A nanobody against a signal recognition particle protein

The target is a protein from Pseudomonadota annotated as signal recognition particle, and the sequence used may represent just one domain.

Target sequence: MKLRYFGCCVLTLVVTEARAAASYEVVSNVGSVLAAEEFCGLNYDQPAIAAYIEKNVPADDMTFASSLNMQVIGVKAFQKEMSASQKTAHCTQIARVAKSYGFTK

Starting nanobody: EVQLVESGGGLVQTGDSLRLSCAASGSNSDIKYMAWFRQAPGKQRELVARVRKGKPPKYADFAKVRFTISRDTAKQTVYLQMSSLRPEDTAVYYCAVNEGRVFYWGQGTQVTVSS

This is the structural model for those sequences.
């Protein structure tokens, strides 16, 4: 209840914020969309990909590139197992998501 | 959130067998996809085999005859039995699982096959 005059030196500052990391959802969705560029016959705008990452991934996330790469590797393995109908359904949704991310017109 | 620990790698000779194990922890009980990948020096990481709920195991062409993937669902553990090992099987072997559309990877276990 009583804060003494030393309050200025007591709790001024050292707020150690937890390191931020991109959510599993961001890594998963971006990874799936990137892995599908060639598979779905799409052609993404590279600056738009960079812009999306800058907006949605914390600047101090040192693990994002590695997590993204590993997600892409796993998704590409799934793509090889798709039937023609599964590919059509998948690529239809990927194209919609890529457009919403601004990767395509 | 999911942690994977590979074990069973080592240095062996051509023709030997090894059994790799990968224990998953920190996950929900329903991991439906578990796989082994490998990466040789200077090469890209490639699928070796995977188990997937409701489907038969799938193997890369180089693994179809000599390798067997299996799982113990109660232990959340996937195994890779490797037989008739060759120098070209030398690689770091990685366990992978998919949960909630996210792939989780282990740190890898080295397999070295000498002539």
């Amino acid at each position: 209840m009583k804060l003494r005059y030393f309050g200025c030196c007591v709790l001024t500052l050292v707020v150690t914020e937890a390191r931020a990391a991109a959510s599993y959802e961001v890594v998963s969705n971006v990874g799936s969309v990137l892995a599908a560029e060639e598979f779905c016959g799409l052609n993404y705008d590279q600056p738009a990909i960079a812009a999306y990452i800058e907006k949605n991934v914390p600047a101090d996330d040192m693990t994002f590139a590695s997590s993204l790469n590993m997600q892409v590797i796993g998704v590409k393995a799934f793509q090889k197992e798709m039937s023609a109908s599964q590919k059509t359904a998948h690529c239809t949704q990927i194209a919609r998501v890529a457009k919403s991310y601004g990767f395509t017109k | 959130e999911v942690q994977l620990v590979e074990s069973g790698g080592g240095l062996v000779q051509t023709g030997d067998s090894l059994r790799l194990s990968c224990a998953a922890s920190g996950s929900n009980s329903d991991i439906k996809y578990m796989a082994w990948f490998r990466q040789a020096p200077g090469k890209q990481r490639e699928l070796v085999a995977r188990v997937r709920k409701g489907k038969p195991p799938k193997y890369a062409d180089f693994a179809k005859v000599r390798f067997t993937i299996s799982r113990d669902t109660a232990k959340q553990t996937v195994y890779l039995q490797m037989s008739s090992l060759r120098p070209e099987d030398t690689a770091v072997y990685y366990c992978a699982v998919n949960e909630g559309r996210v792939f989780y990877w282990g740190q890898g276990t080295q397999v070295t096959v000498s002539s």

The site is helical and comprises target residues S28, S32, M70, Q71, I73, G74, V75, A77, F78, K80 and E81. Numbering runs sequentially along each chain and follows no antibody scheme. All structures are computed, and every statement about binding rests on a prediction for the interface, with nothing measured. Mutations are always in the nanobody, and each mutant is compared with the parent sequence, the best design up to that point.

1. R52L, in CDR2, improves predicted binding. The arginine forms a salt bridge with target E81, whereas the leucine packs against that residue. Nanobody R50 keeps its own bridge to E81 and now packs on it too, although K58 loses its packing there and R101 its backbone hydrogen bond to target Q71. With R50 already supplying a charge, a nonpolar neighbor may suit the glutamate better. L52 is carried forward.

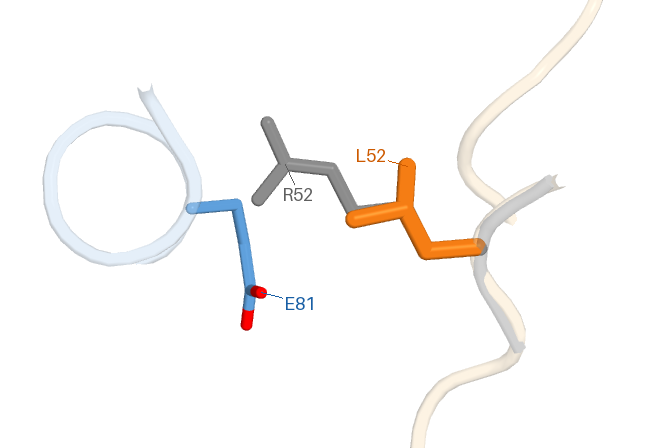
R52L beside target E81, with the old binder laid onto the new pose; the old side chain is gray, the new one orange and the target's residues blue. Dashes in these pictures mark polar contacts in a single prediction; some don't hold up in repeat predictions, and the text doesn't count them.

2. R50L+V102I+Y104M ranks far lower. No reliable pose emerges, so the new contacts are unknown. In the parent sequence, R50 of CDR2 pairs with target E81, while in CDR3 V102 only grazes the target and Y104 rests on target Y24. Losing the salt bridge is a plausible cause, but the mutations cannot be separated.

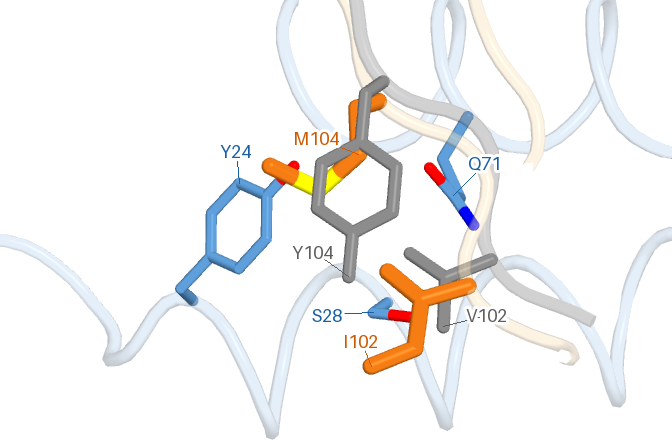
V102I and Y104M with target Y24, S28 and Q71.

3. With L52W+V102P+F103R, predicted binding is greatly reduced. The complex cannot be modelled with confidence. The parent's F103, in CDR3, covers target G74, V75 and F78, a nonpolar patch that should be a poor home for arginine. The bulky tryptophan near target E81 or the rigid proline could equally contribute.

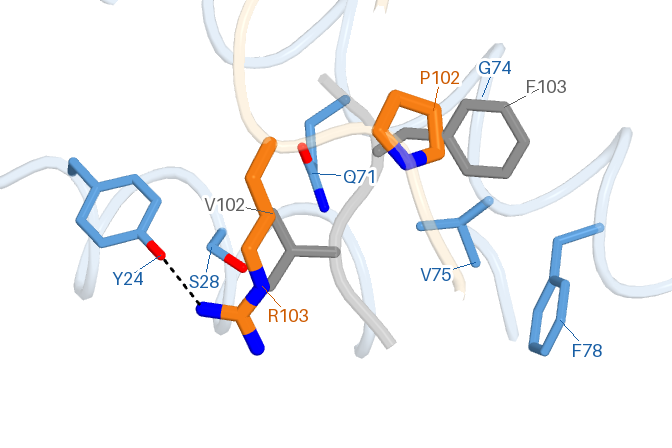
F103R and V102P with target Y24, S28, Q71, G74, V75 and F78.

4. K58R+R101K+V102R leaves predicted binding essentially unchanged. Marginal contacts give way to salt bridges, from R58 in CDR2 to target E81 and from R102 to target E25. R102 also packs on target Y24, while position 101 remains peripheral. However, nanobody F103 comes away from target V75 and F78, which may cancel the gains. The parent sequence is retained.

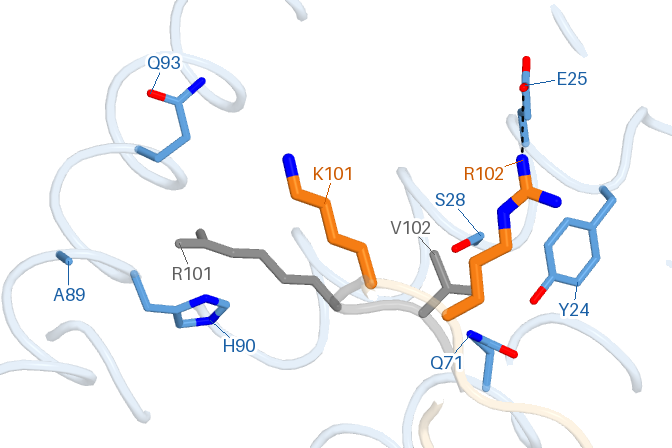
V102R and R101K with target Y24, E25, S28, Q71, A89, H90 and Q93.

5. N98L, in CDR3, greatly improves predicted binding. Both side chains pack on target F78, but leucine offers the ring a hydrocarbon surface in place of a polar amide that is costly to remove from water. Nanobody R101 also gains a hydrogen bond to target N29 and recovers its backbone bond to Q71, suggesting a better seated loop. This mutant becomes the parent sequence.

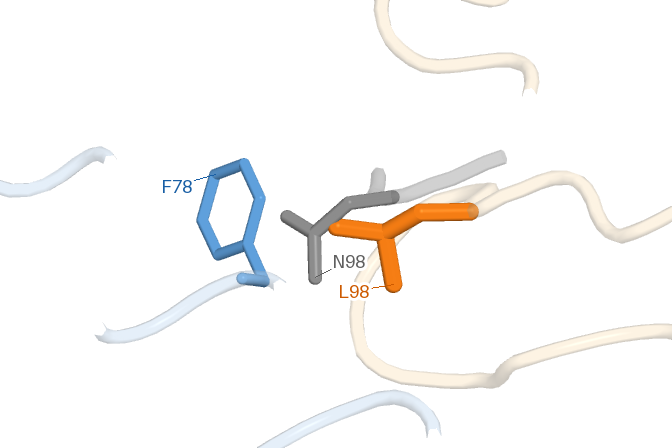
N98L beside target F78.

6. F103P ranks far lower. No dependable pose is found. The phenylalanine combines packing on target G74, V75 and F78 with a backbone hydrogen bond to Q71. Proline has no aromatic ring or backbone NH and restricts the loop's shape, so it probably disturbs both roles.

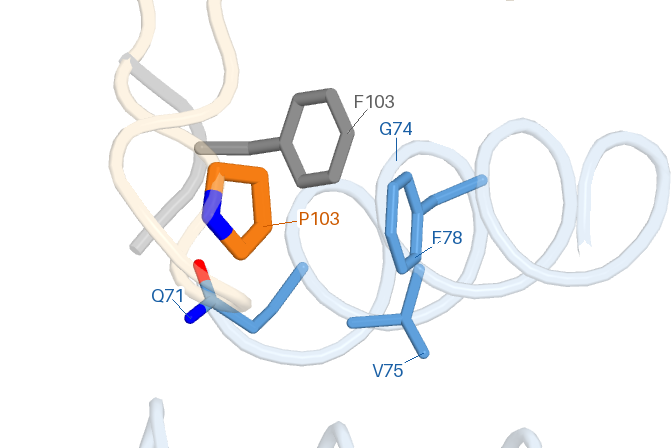
F103P with target Q71, G74, V75 and F78.

7. For K55R+K58R+R101K, predicted binding is improved. In CDR2, K55 has no steady contact, whereas R55 just reaches target E81. R58 keeps the salt bridge to E81 that lysine makes in the parent sequence. K101 preserves the backbone bonds to target S28 and Q71 but gives up the bond to N29. Arginine's broad charged group may suit the glutamate's surroundings, though no single mutation can be credited. All three are carried forward.

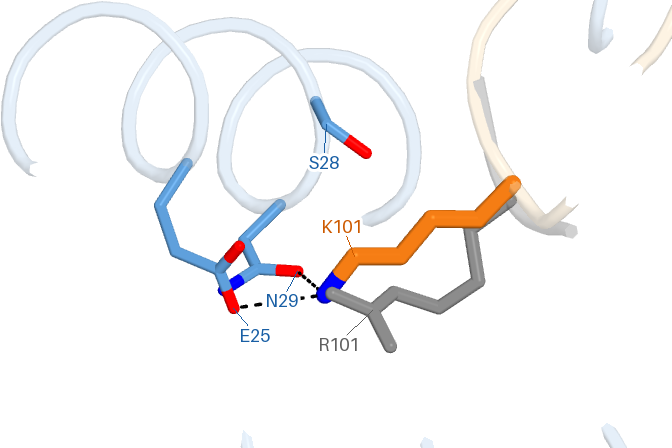
R101K with target E25, S28 and N29.

8. The reversion L52R sharply reduces predicted binding. In place of leucine's packing on target E81, the arginine bridges to it and packs on target F78, but nanobody R58 loses its own bridge. The arginines seem to compete for one carboxylate. As in the first mutant, leucine is preferred here.

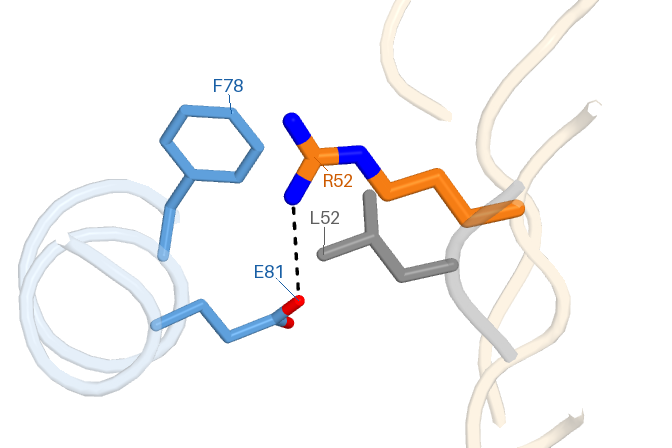
L52R with target F78 and E81.

9. Y104F makes little difference to predicted binding. The tyrosine has no persistent contact in the parent sequence. Phenylalanine packs on target Y24, while nanobody K101 loses its backbone bond to target S28. The hydroxyl appears dispensable, but removing it brings no net gain, and Y104 stays.

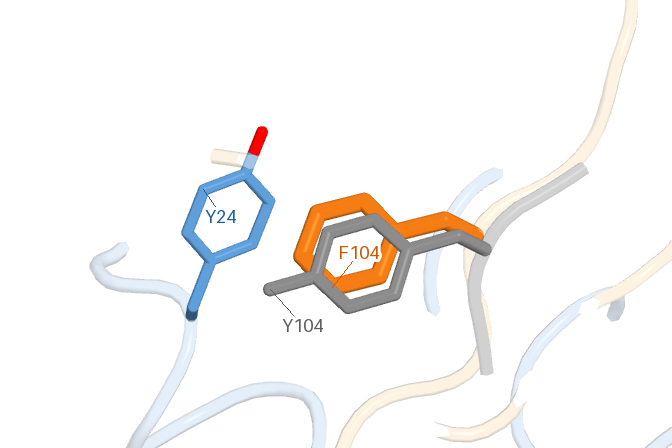
Y104F beside target Y24.

10. R58Y ranks much lower. The salt bridge to target E81 disappears, and the tyrosine finds no steady contact in exchange. Since lysine and arginine can both form this bridge, the position probably needs a long, positively charged side chain.

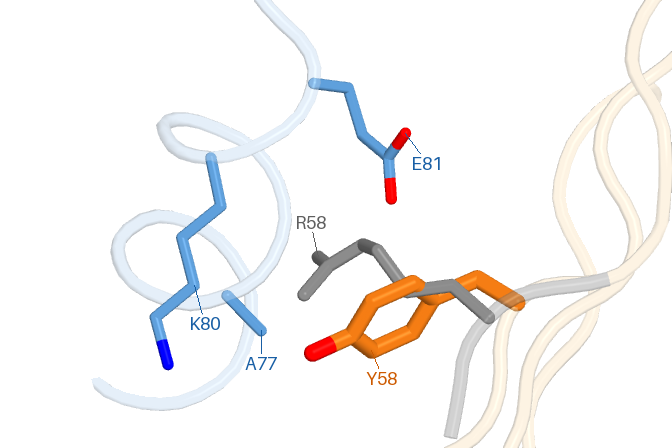
R58Y with target A77, K80 and E81.

11. Y33N, in CDR1, greatly reduces predicted binding. Tyrosine packs on target F78, while the shorter asparagine makes no lasting contact, and nanobody L98 loses hold of F78 as well. Nanobody R50 and L52 now touch that ring, and L47 meets target A77, but these contacts evidently do not compensate. Y33 may help organize the packing around F78.

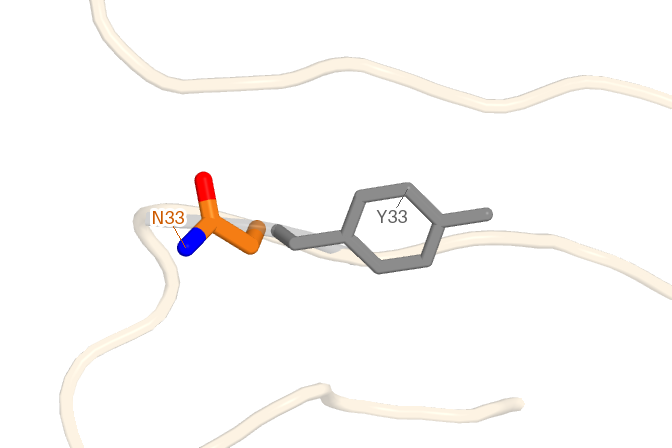
Y33N, with the old binder laid onto the new pose and no target residue near enough to be drawn.

12. Y33T also ranks far below the parent sequence. Threonine still touches target F78, and nanobody R50 joins it there. At target E81, R58 gains packing while L52 loses it. Mere contact with F78 thus seems insufficient, perhaps because a small branched side chain cannot reproduce the fit of a tyrosine ring.

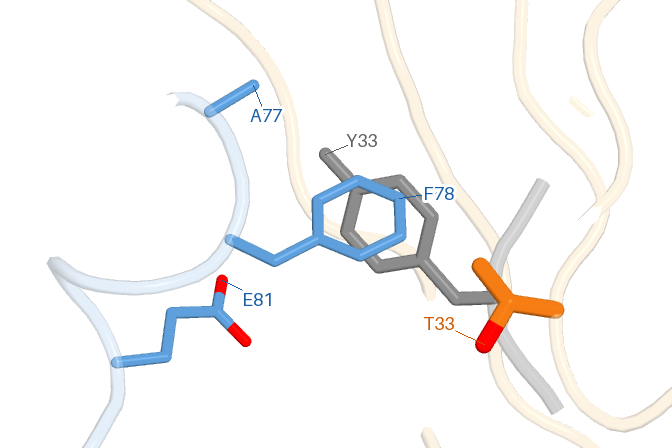
Y33T with target A77, F78 and E81.

13. Predicted binding falls steeply with Y33W+R58Y+K101P. Tryptophan maintains the packing on target F78 and adds a hydrogen bond to E81, and P101 keeps the backbone bonds to target S28 and Q71. However, the salt bridge from position 58 and the packing of L52 on E81 are gone. R58Y is very damaging alone and could account for the result, leaving the other mutations unjudged.

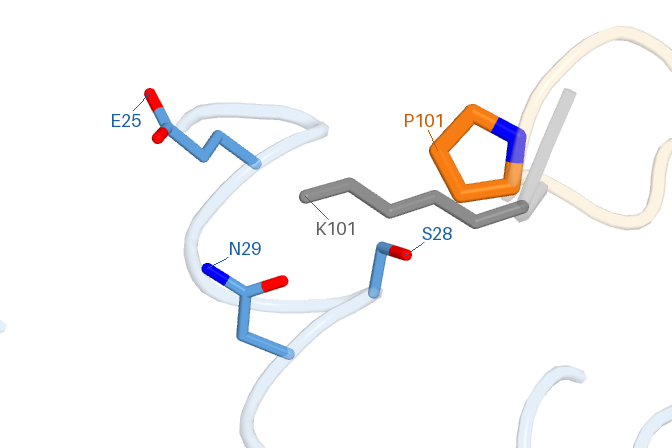
K101P with target E25, S28 and N29.

14. Y33F+F103Y+Y104I ranks far lower. The new rings at 33 and 103 keep their predecessors' contacts, and position 104 remains free. Elsewhere, nanobody L52 leaves target E81 and L98 leaves target F78, while R50 gains packing on F78 and K101 a backbone bond to target Y24. Small changes may have unsettled the fit of both leucines, but which mutation is responsible is unknown.

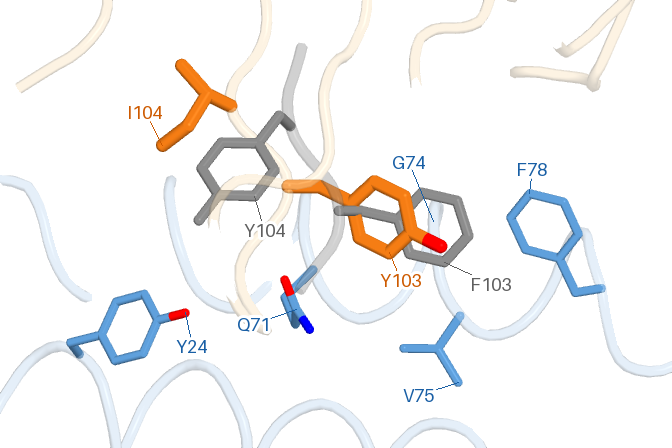
F103Y and Y104I with target Y24, Q71, G74, V75 and F78.

15. With R55G, predicted binding is greatly reduced. The arginine only brushes target E81, glycine makes no steady contact, and nanobody L52 loses its packing on E81. These changes hardly explain so large an effect. Glycine may loosen CDR2, or the positive charge may help from a distance.

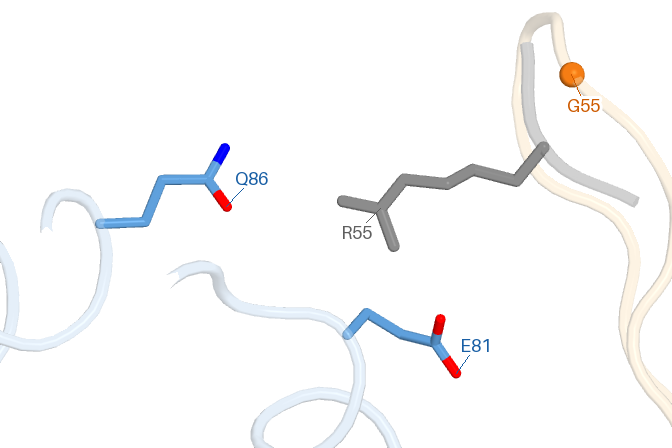
R55G with target E81 and Q86.

16. F103G ranks far lower. The prediction settles on no trustworthy pose. Glycine could in principle keep the backbone bond to target Q71, but it has no side chain to cover G74, V75 and F78, which suggests that this packing anchors the loop.

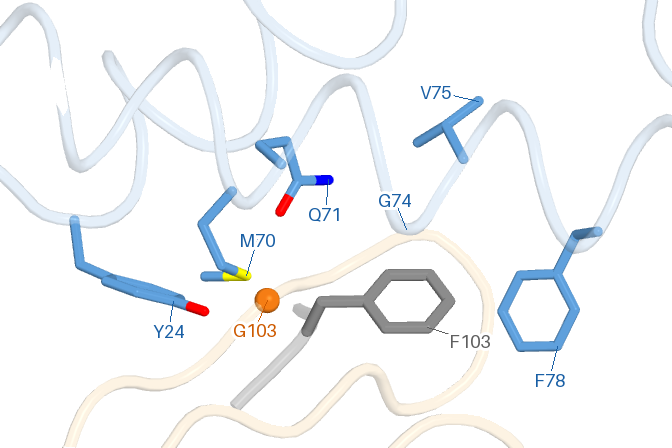
F103G with target Y24, M70, Q71, G74, V75 and F78.

17. F103L markedly reduces predicted binding. Leucine reaches the same target patch, adds packing on Q71 and bonds through its backbone to both S28 and Q71, but the pose shifts. Framework residues F37 and W105 leave target I73, and K101 loses its bond to Q71. New contacts from nanobody A35, F37 and R50 to target F78, G74 and A77, respectively, do not make up the difference. The flat ring appears to set the pose in a way that leucine cannot.

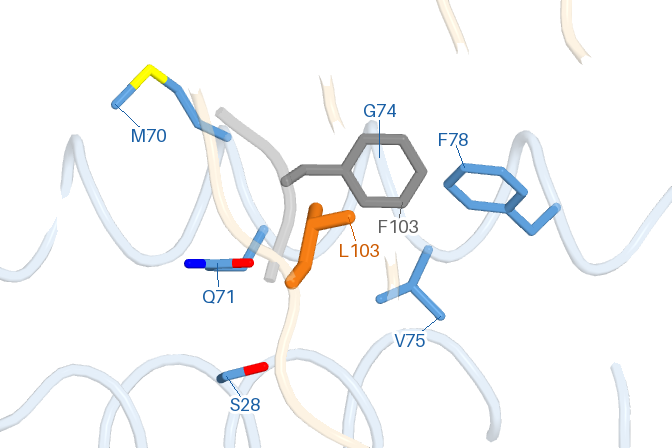
F103L with target S28, M70, Q71, G74, V75 and F78.

The best design is mutant 7, which carries R52L+K55R+K58R+N98L+R101K relative to the start. It ranks far above the starting nanobody, and its interface is predicted with confidence.

Final sequence: EVQLVESGGGLVQTGDSLRLSCAASGSNSDIKYMAWFRQAPGKQRELVARVLKGRPPRYADFAKVRFTISRDTAKQTVYLQMSSLRPEDTAVYYCAVLEGKVFYWGQGTQVTVSS

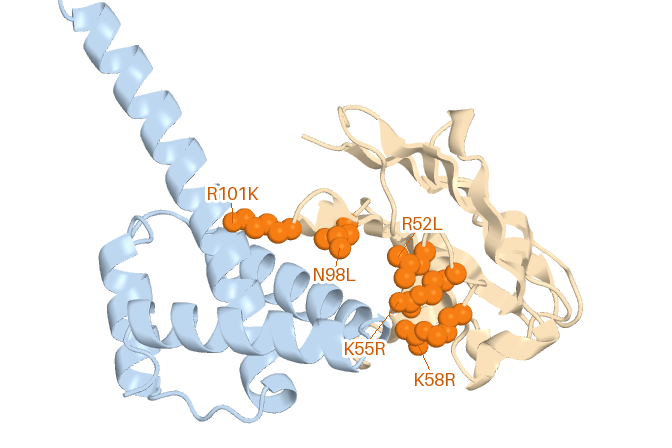
The whole final complex, with the target in pale blue, the binder in pale orange and the side chains that differ from the start as orange spheres.

For this target, the predictions favor close nonpolar packing around its F78, supplied by tyrosine at nanobody position 33, leucine at 98 and phenylalanine at 103, which also covers target G74 and V75. Around target E81, they favor salt bridges from R50 and R58, a leucine at 52 and retention of R55. Backbone bonds from positions 101 and 103 hold CDR3 to target S28 and Q71, while framework F37, R45 and W105, never varied here, cover target M70, I73 and A77.

The changes to avoid are small polar residues at 33, a polar amide at 98, loss of the ring at 103, arginine at 52, glycine at 55 and loss of the charge at 58. Position 104 tolerates either tyrosine or phenylalanine. An added contact or salt bridge is not favored when it displaces the interactions already made with target F78 and E81.